User: Which surface does this 67-residue minibinder cover on its target, a GAF domain-containing protein from Kineosporia?

Target: MCLRTAQRLNSPVALVSLVDEEGQALPGVFGLAEPWLTERWTPLTHSFCQHVVTSGAPFVVTNAHDDPLVAKNLAIMDLGVIAYAGVPLLSDGRVVGALCAIDHKPRVWTDEQVAELSVLSAEVSQQLGRLLRAN

Starting binder: MIEEVEEELEKLANGHGSLRVFAKKAIKEFYEEAKKNGIEEIDEEEMFLFLLKLLIKFMIKKRKEKQ

Folding the sequences together gives this model.
């Protein structure tokens, strides 16, 4: 999923993130280095995806240094998050996380790119629904 | 292989209180099971679906416990 997302968005990084009150788990990772490939978890200090969960809406950032929600977020330094586009991931009608694309440089995300993220996120939500019913 | 690991992790979810700890255990078990079966290179899509399913089930369970 994340490789396909990165290819379609032409971004170096794509993540699937699940967010709770302590942090985010990363069941899907493309383009991050160690330790994140092994850990698959960060605290909320390193999460832009928390803002997608809080709002229930897309969160789109051209340059993280200029955005008041994330300008002091440690993902800028530690994960190289400069541009970010994230959309809700749903489980049973509830927003549980996000699918996102990330760039290490400032970048404008087009409406078409955000719409493509939403299509891919809906595919993940459908896959999840099938996985949960298979039990 | 994956089904056996899922069953063990579901038992651990009954006793654990955090997504972080559960995710770390699920990742470790996935790699250990792959190694046990002679899989040298991880299929990222398989790992994605494994983790997605288990972590969401954990989150749903913990949300219901708080209600």
């Amino acid at each position: 999923m994340c490789l396909r997302t990165a290819q379609r968005l032409n971004s170096p990084v794509a993540l699937v993130s699940l967010v709770d009150e302590e942090g985010q788990a990363l069941p899907g990772v493309f383009g991050l280095a160690e330790p994140w490939l092994t850990e698959r978890w960060t605290p909320l200090t390193h999460s832009f995806c928390q803002h997608v969960v809080t709002s229930g809406a897309p969160f789109v950032v051209t340059n993280a240094h200029d955005d008041p929600l994330v300008a002091k977020n440690l993902a800028i330094m530690d994960l190289g998050v400069i541009a970010y586009a994230g959309v809700p991931l749903l489980s049973d009608g509830r927003v549980v996380g996000a699918l996102c694309a990330i760039d290490h440089k400032p970048r404008v995300w087009t409406d078409e790119q955000v719409a493509e993220l939403s299509v891919l996120s809906a595919e993940v939500s459908q896959q999840l629904g099938r996985l949960l019913r298979a039990n | 292989m994956i089904e056996e690991v899922e069953e063990e992790l579901e038992k651990l979810a009954n006793g654990h209180g955090s997504l972080r700890v559960f995710a770390k255990k699920a990742i470790k078990e996935f790699y250990e099971e792959a190694k046990k079966n002679g899989i040298e290179e991880i299929d990222e899509e398989e790992m994605f679906l494994f983790l997605l399913k288990l972590l969401i089930k954990f989150m749903i369970k913990k949300r219901k416990e708080k209600q």

Reply: Mainly through its third helix, it covers a hydrophobic patch including the target's Leu18, Pro27, Val124 and Leu128, bordered by Arg40 and the acidic stretch Asp20, Glu21 and Glu22. Every structure and outcome here reflects a computed view of the interface, not a laboratory measurement. Replacements are always in the binder, and each candidate is compared with the parent, the best design so far.

User: The binder's Arg20 rests on the target's Trp41, and its Leu52 on Leu18, Pro27 and Leu128. Do Arg20→Lys and Leu52→Tyr improve predicted affinity?

Reply: No, predicted affinity is poorer. Both keep their partners, and Tyr52 also reaches Val124, which the binder's Phe48 loses. The larger ring may crowd its neighbour.

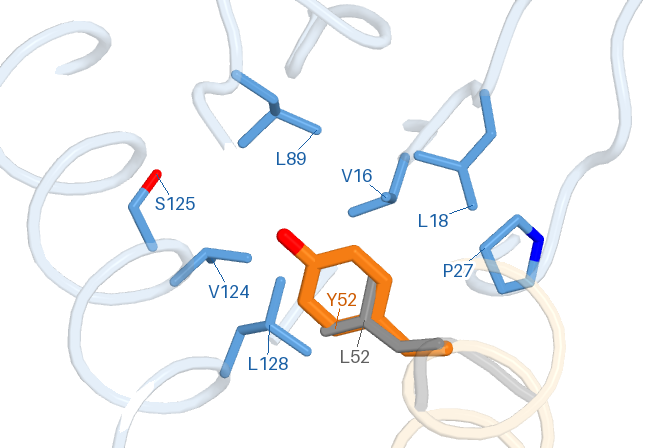
Leu52→Tyr near the target's Leu18, Pro27, Val124 and Leu128, with the old side chain gray, the new one orange and target residues blue. These views use one predicted model apiece and draw its polar contacts as dashes; only those that persist from model to model count as bonds in the text.

User: Ile2 and Ala23 have no steady target contact. After Ile2→Phe and Ala23→Val, is modelled binding more or less avid?

Reply: More avid, it seems, so this becomes the parent. Phe2 stays clear, Val23 meets the target's Arg40, and the binder's Lys62 gains a salt bridge to Asp20. Neither replacement can be credited alone.

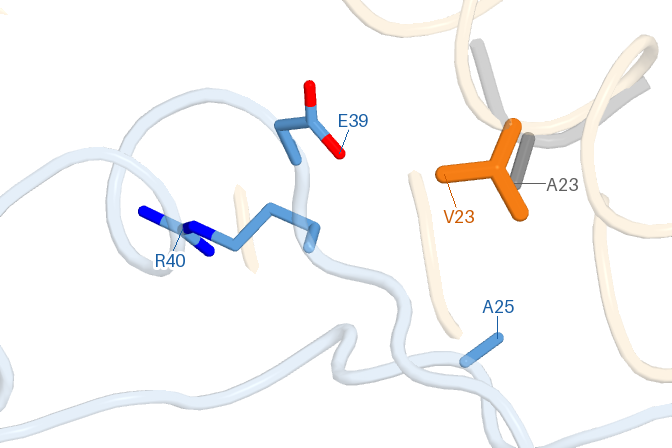
Ala23→Val beside the target's Ala25, Glu39 and Arg40.

User: Phe48 sits against the target's Met1, Val16, Pro27, Gly28 and Val124, Lys66 pairs with Glu21, and Glu10 has no partner. With Glu10→Asn, Phe48→Trp and Lys66→His, is the candidate stronger or weaker?

Reply: Weaker, by prediction. Trp48 keeps those contacts, but the binder's Leu49, Leu52 and Leu55 each lose one, perhaps displaced by its bulk. His66 gives up the salt bridge, and Asn10 stays clear.

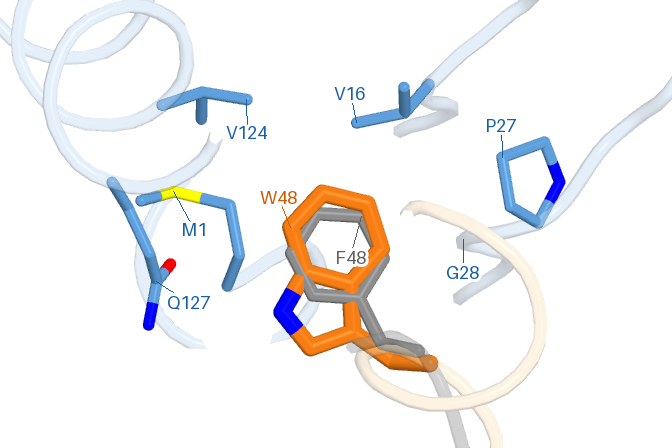
Phe48→Trp among the target's Met1, Val16, Pro27, Gly28 and Val124.

User: Leu55 touches the target's Leu18 and Pro27, Ile56 touches Leu18, Val96, Leu128 and Leu132, and Glu65 is free. How do Leu55→Thr, Ile56→Glu and Glu65→Asn compare with the parent?

Reply: They outperform it in predicted affinity and are carried forward. Thr55 keeps only Leu18, and Asn65 touches nothing. Glu56 hydrogen-bonds to Ser91 while lying against Leu128 and Leu132, so a carbon stem with a polar tip may suit this edge of the patch.

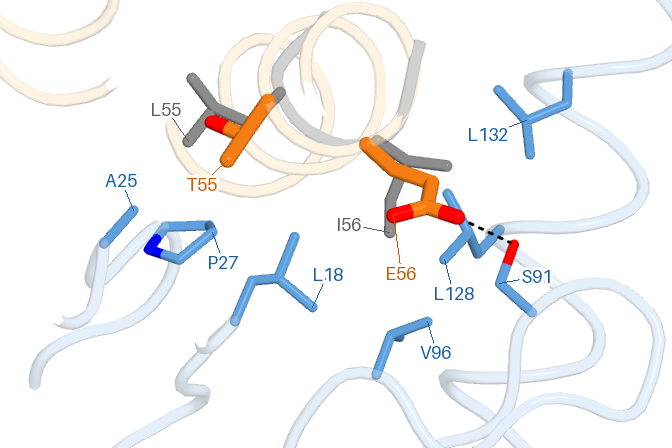
Ile56→Glu and Leu55→Thr near the target's Leu18, Ser91, Leu128 and Leu132.

User: Arg20 now pairs with the target's Glu39 besides touching Trp41, while Glu6 has no partner. Would Glu6→His and Arg20→Glu make binding worse or better?

Reply: Worse, as modelled. His6 stays clear. Glu20 retains Trp41 but loses the salt bridge, and probably repels Glu39.

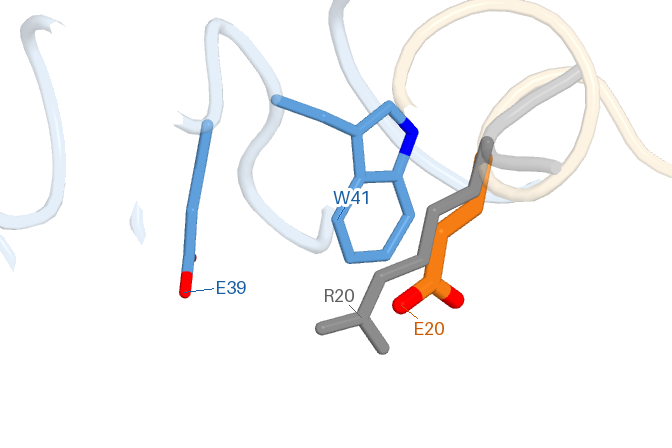
Arg20→Glu beside the target's Glu39 and Trp41.

User: Lys62 forms salt bridges with the target's Asp20, Glu21 and Glu22. Explain what Lys62→Leu does, alongside Glu6→Asp away from the interface.

Reply: The pair impairs predicted binding. Asp6 finds no partner, and Leu62 only grazes Asp20. Losing the positive charge beside this acidic stretch is the likely cost.

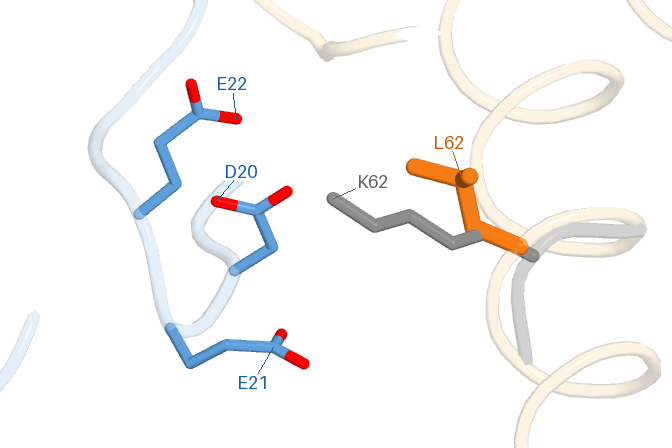
Lys62→Leu facing the target's Asp20, Glu21 and Glu22.

User: Met47 leans on the target's Arg40, and Lys66 pairs with Glu21. Do Met47→Tyr and Lys66→Arg improve expected affinity?

Reply: Yes, expected affinity is better, making this the parent. The partners are unchanged. An aromatic ring may offer Arg40 a better surface, though Arg66 could also contribute.

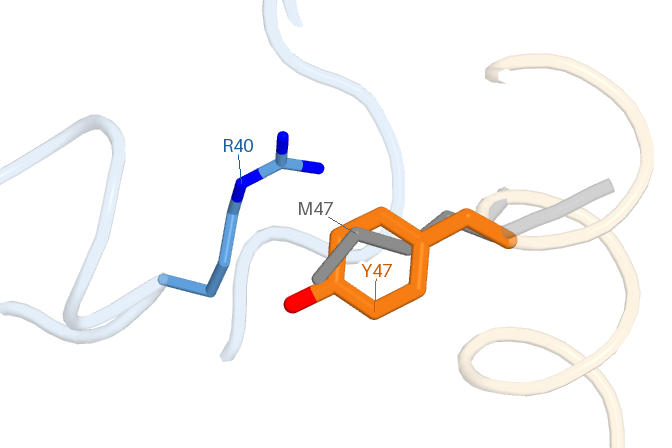
Met47→Tyr beside the target's Arg40.

User: Lys57 touches the target's Leu132, and Ile39 lies in a loop without target contact. After Ile39→Val and Lys57→Glu, is modelled binding more or less avid?

Reply: Less avid, it seems. Val39 stays clear, while Glu57 keeps Leu132 and adds a hydrogen bond to Asn135. These contacts don't explain the decline.

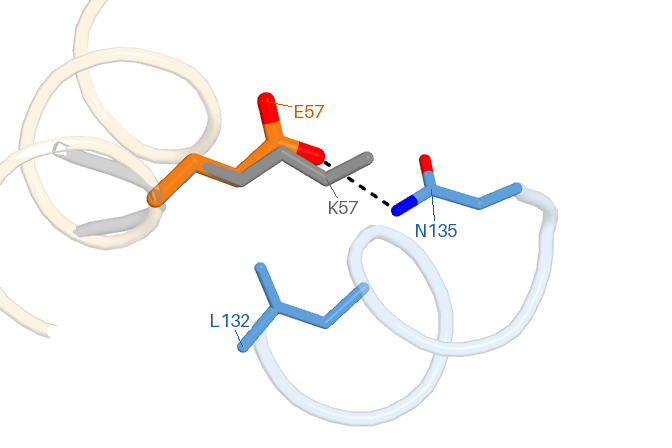
Lys57→Glu near the target's Leu132 and Asn135.

User: Glu40 is a loop residue with no partner, and Lys62 bridges to the acidic stretch. Is the candidate with Glu40→Lys and Lys62→Arg stronger or weaker?

Reply: Neither, it is predicted to be about on par, and the parent stays. Lys40 touches nothing. Arg62 pairs with the target's Asp20 and Glu21, though not Glu22, suggesting either positive side chain serves.

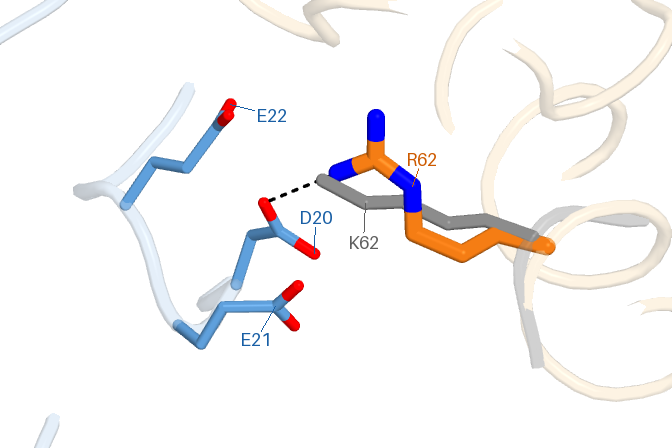
Lys62→Arg facing the target's Asp20, Glu21 and Glu22.

User: Glu10 now hydrogen-bonds to the target's Asn135, while Glu6 and Lys64 are free. How do Glu6→Val, Glu10→Arg and Lys64→Glu compare with the parent?

Reply: They fall short in computed affinity. None of the new residues holds a target contact, so the lost hydrogen bond is one possible cause.

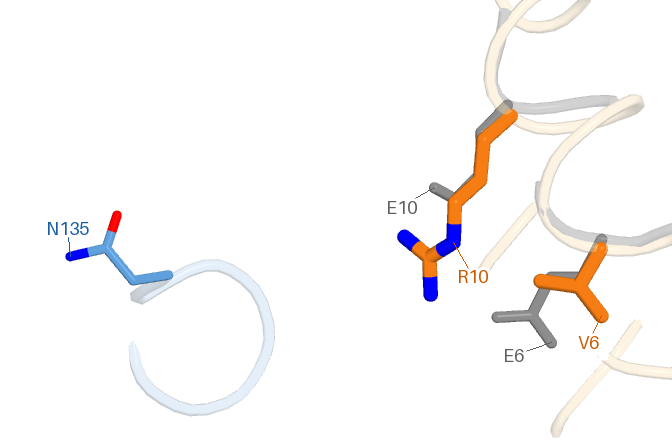
Glu10→Arg and Glu6→Val, shown with the target's Asn135.

User: Thr55 touches the target's Leu18, and Glu56 bonds to Ser91 amid Val96, Leu128 and Leu132. Would Thr55→Leu and Glu56→Phe make binding worse or better?

Reply: Worse, by prediction. Leu55 only brushes Leu18 and Ala25. Phe56 keeps the surrounding contacts and adds Leu18, but cannot hydrogen-bond to Ser91, which may outweigh the extra hydrophobic surface.

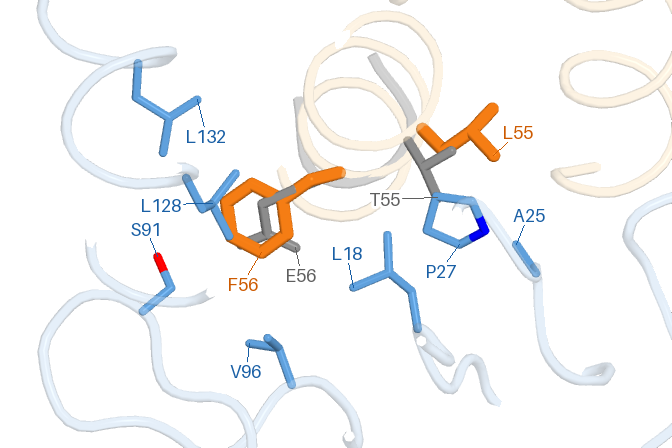
Glu56→Phe and Thr55→Leu near the target's Leu18, Ser91, Val96 and Leu128.

User: Ile60 touches the target's Leu132, and Arg63 lies against the like-charged Arg94. Explain what Ile60→Thr and Arg63→Trp do.

Reply: They leave predicted binding about unchanged and are not kept. Thr60 leaves Leu132 and skims Arg94, while Trp63 rests on Arg94. Relieved repulsion may offset lost packing, or neither may matter much.

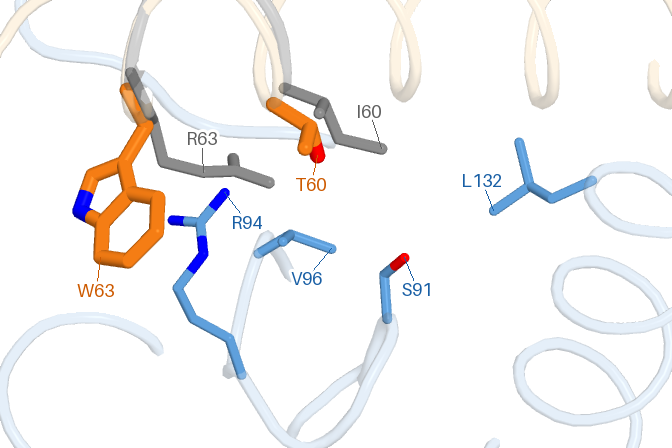
Arg63→Trp and Ile60→Thr near the target's Arg94 and Leu132.

User: Tyr47 rests on the target's Arg40, and Lys25 has no partner. Do Lys25→Glu and Tyr47→Met improve predicted affinity?

Reply: No, predicted affinity is poorer. Glu25 stays clear, and Met47 makes only glancing contact with Pro27 and Arg40. This supports a role for the tyrosine ring, without isolating it.

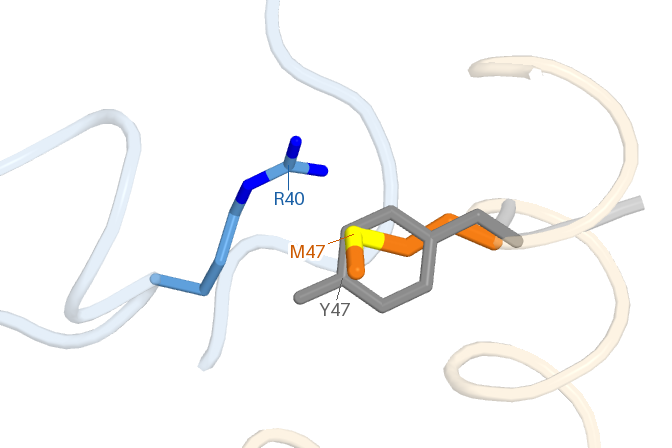
Tyr47→Met beside the target's Arg40.

User: Phe48 occupies the site between the target's Met1, Pro27 and Val124, and Arg63 adjoins Arg94. After Phe48→Met and Arg63→Ile, is modelled binding more or less avid?

Reply: Apparently neither, so the parent stays. Met48 loses only Val124, suggesting a flexible hydrophobic chain can stand in for the ring. Ile63 hardly reaches Arg94, which now pairs with the binder's Glu56.

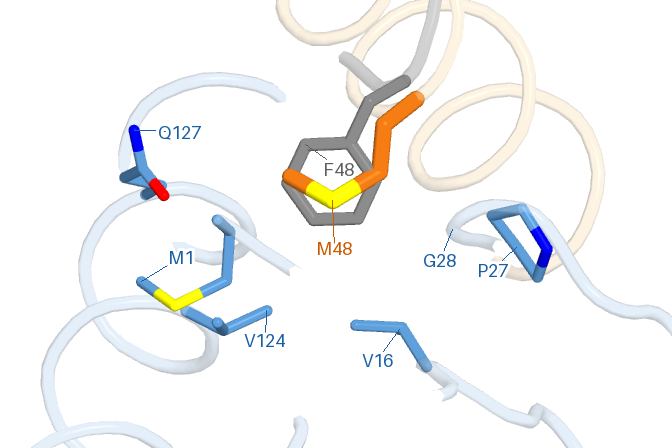
Phe48→Met among the target's Met1, Val16, Pro27, Gly28 and Val124.

User: From those same contacts, do Phe48→Ser and Arg63→Val give a stronger or weaker binder?

Reply: Far weaker, as computed. Val63 still touches the target's Arg94, but Ser48 merely grazes Pro27, Gly28 and Arg40. Since position 63 has tolerated other replacements, the vacated hydrophobic site is the likelier cause.

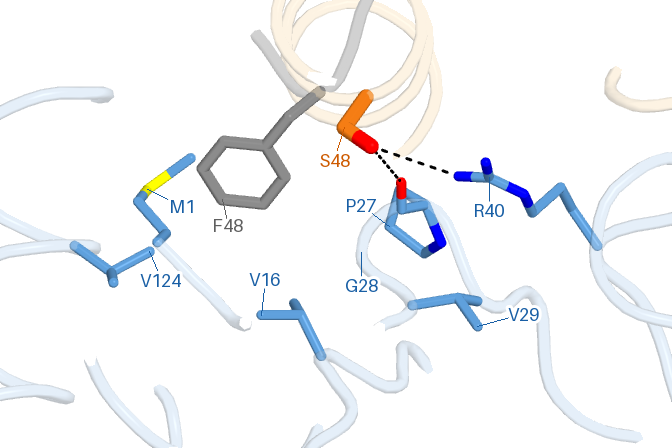
Phe48→Ser near the target's Met1, Val16, Pro27, Gly28 and Arg40.

User: Val23 now only brushes the target's Ala25 and Arg40, and Lys57 touches Leu132. How do Val23→Ala and Lys57→Leu compare with the parent?

Reply: They match it closely in predicted affinity and are not kept. Ala23 loses contact and Leu57 retains Leu132, so neither the valine nor the lysine's charge appears essential.

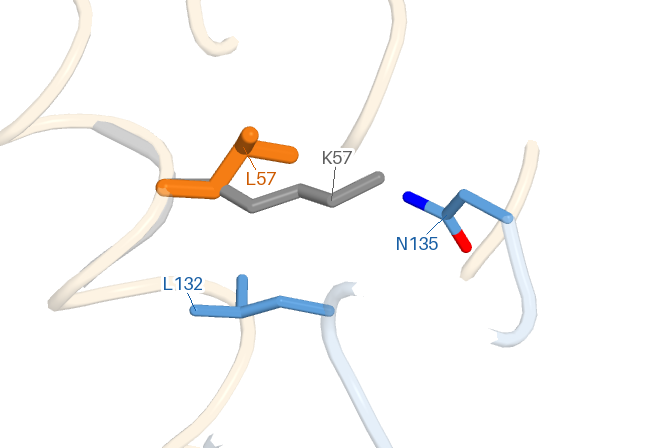
Lys57→Leu near the target's Leu132 and Asn135.

User: Glu45 hydrogen-bonds to the backbone of the target's Met1, Leu51 touches Pro27, and Lys62 bridges to the acidic stretch. Would Glu45→Tyr, Leu51→Tyr and Lys62→Ile make binding worse or better?

Reply: Far worse, by prediction. The binder can no longer be placed reliably, so new contacts are unknown. Lost charges and two bulky rings could all contribute.

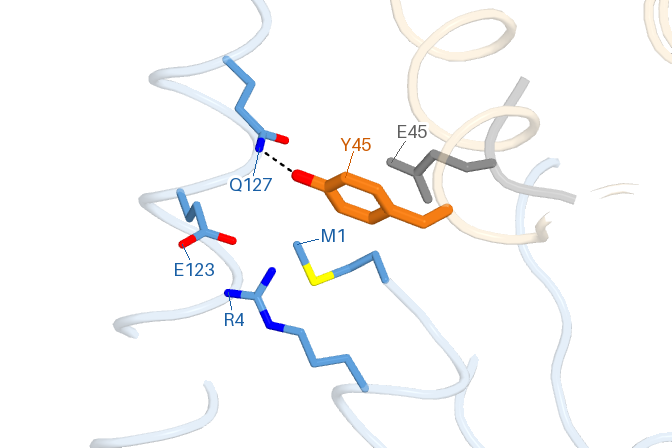
Glu45→Tyr, shown with the target's Met1, Arg4, Glu123 and Gln127.

User: Ser18 hydrogen-bonds to the target's Glu22, Phe48 fills its hydrophobic site, and Arg66 pairs with Glu21. Explain what Ser18→Asn, Phe48→Asn and Arg66→His do.

Reply: They impair modelled binding. Asn18 scarcely meets Glu22, and His66 loses the salt bridge. Asn48 hydrogen-bonds to Arg40 but leaves Val16 and Val124, probably a poor trade in so nonpolar a site.

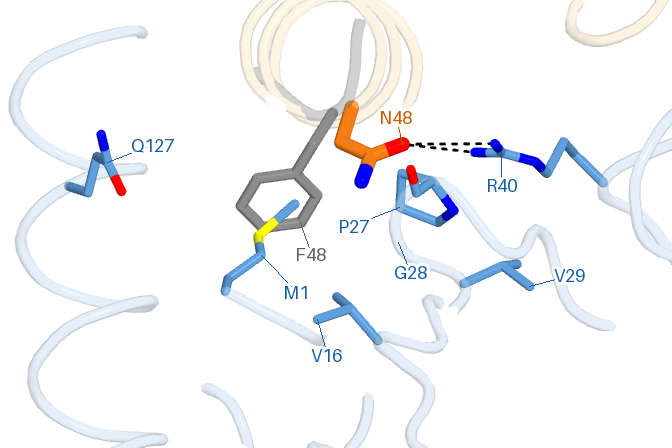
Phe48→Asn near the target's Met1, Val16, Pro27, Gly28 and Arg40.

User: Which design is best overall?

Reply: The current parent, carrying Ile2→Phe, Ala23→Val, Met47→Tyr, Leu55→Thr, Ile56→Glu, Glu65→Asn and Lys66→Arg. It is predicted to bind far better than the start, with a confidently modelled interface.

Final binder: MFEEVEEELEKLANGHGSLRVFVKKAIKEFYEEAKKNGIEEIDEEEYFLFLLKLTEKFMIKKRKNRQ

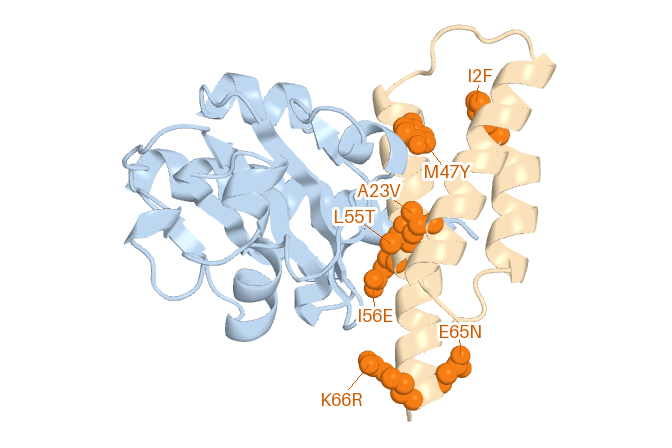
The final complex, with the target pale blue, the binder pale orange and side chains that differ from the start as orange spheres.

User: What does this target want from a binder?

Reply: Replacements came in groups, so individual preferences are inferences. The predictions favor a hydrophobic centre on the binder's third helix: phenylalanine or methionine at 48, with leucines at 51 and 52 against the target's Pro27. Around it, they favor tyrosine at 47 against Arg40, and threonine at 55 with glutamate at 56, which reaches Ser91.

They also favor positive side chains at 62 and 66 facing the target's acidic stretch, and arginine at 20 near Glu39 and Trp41. Positions 60 and 63 look tolerant. Avoid small polar residues at 48, larger rings at 48 or 52, phenylalanine at 56, and removing or reversing those positive charges.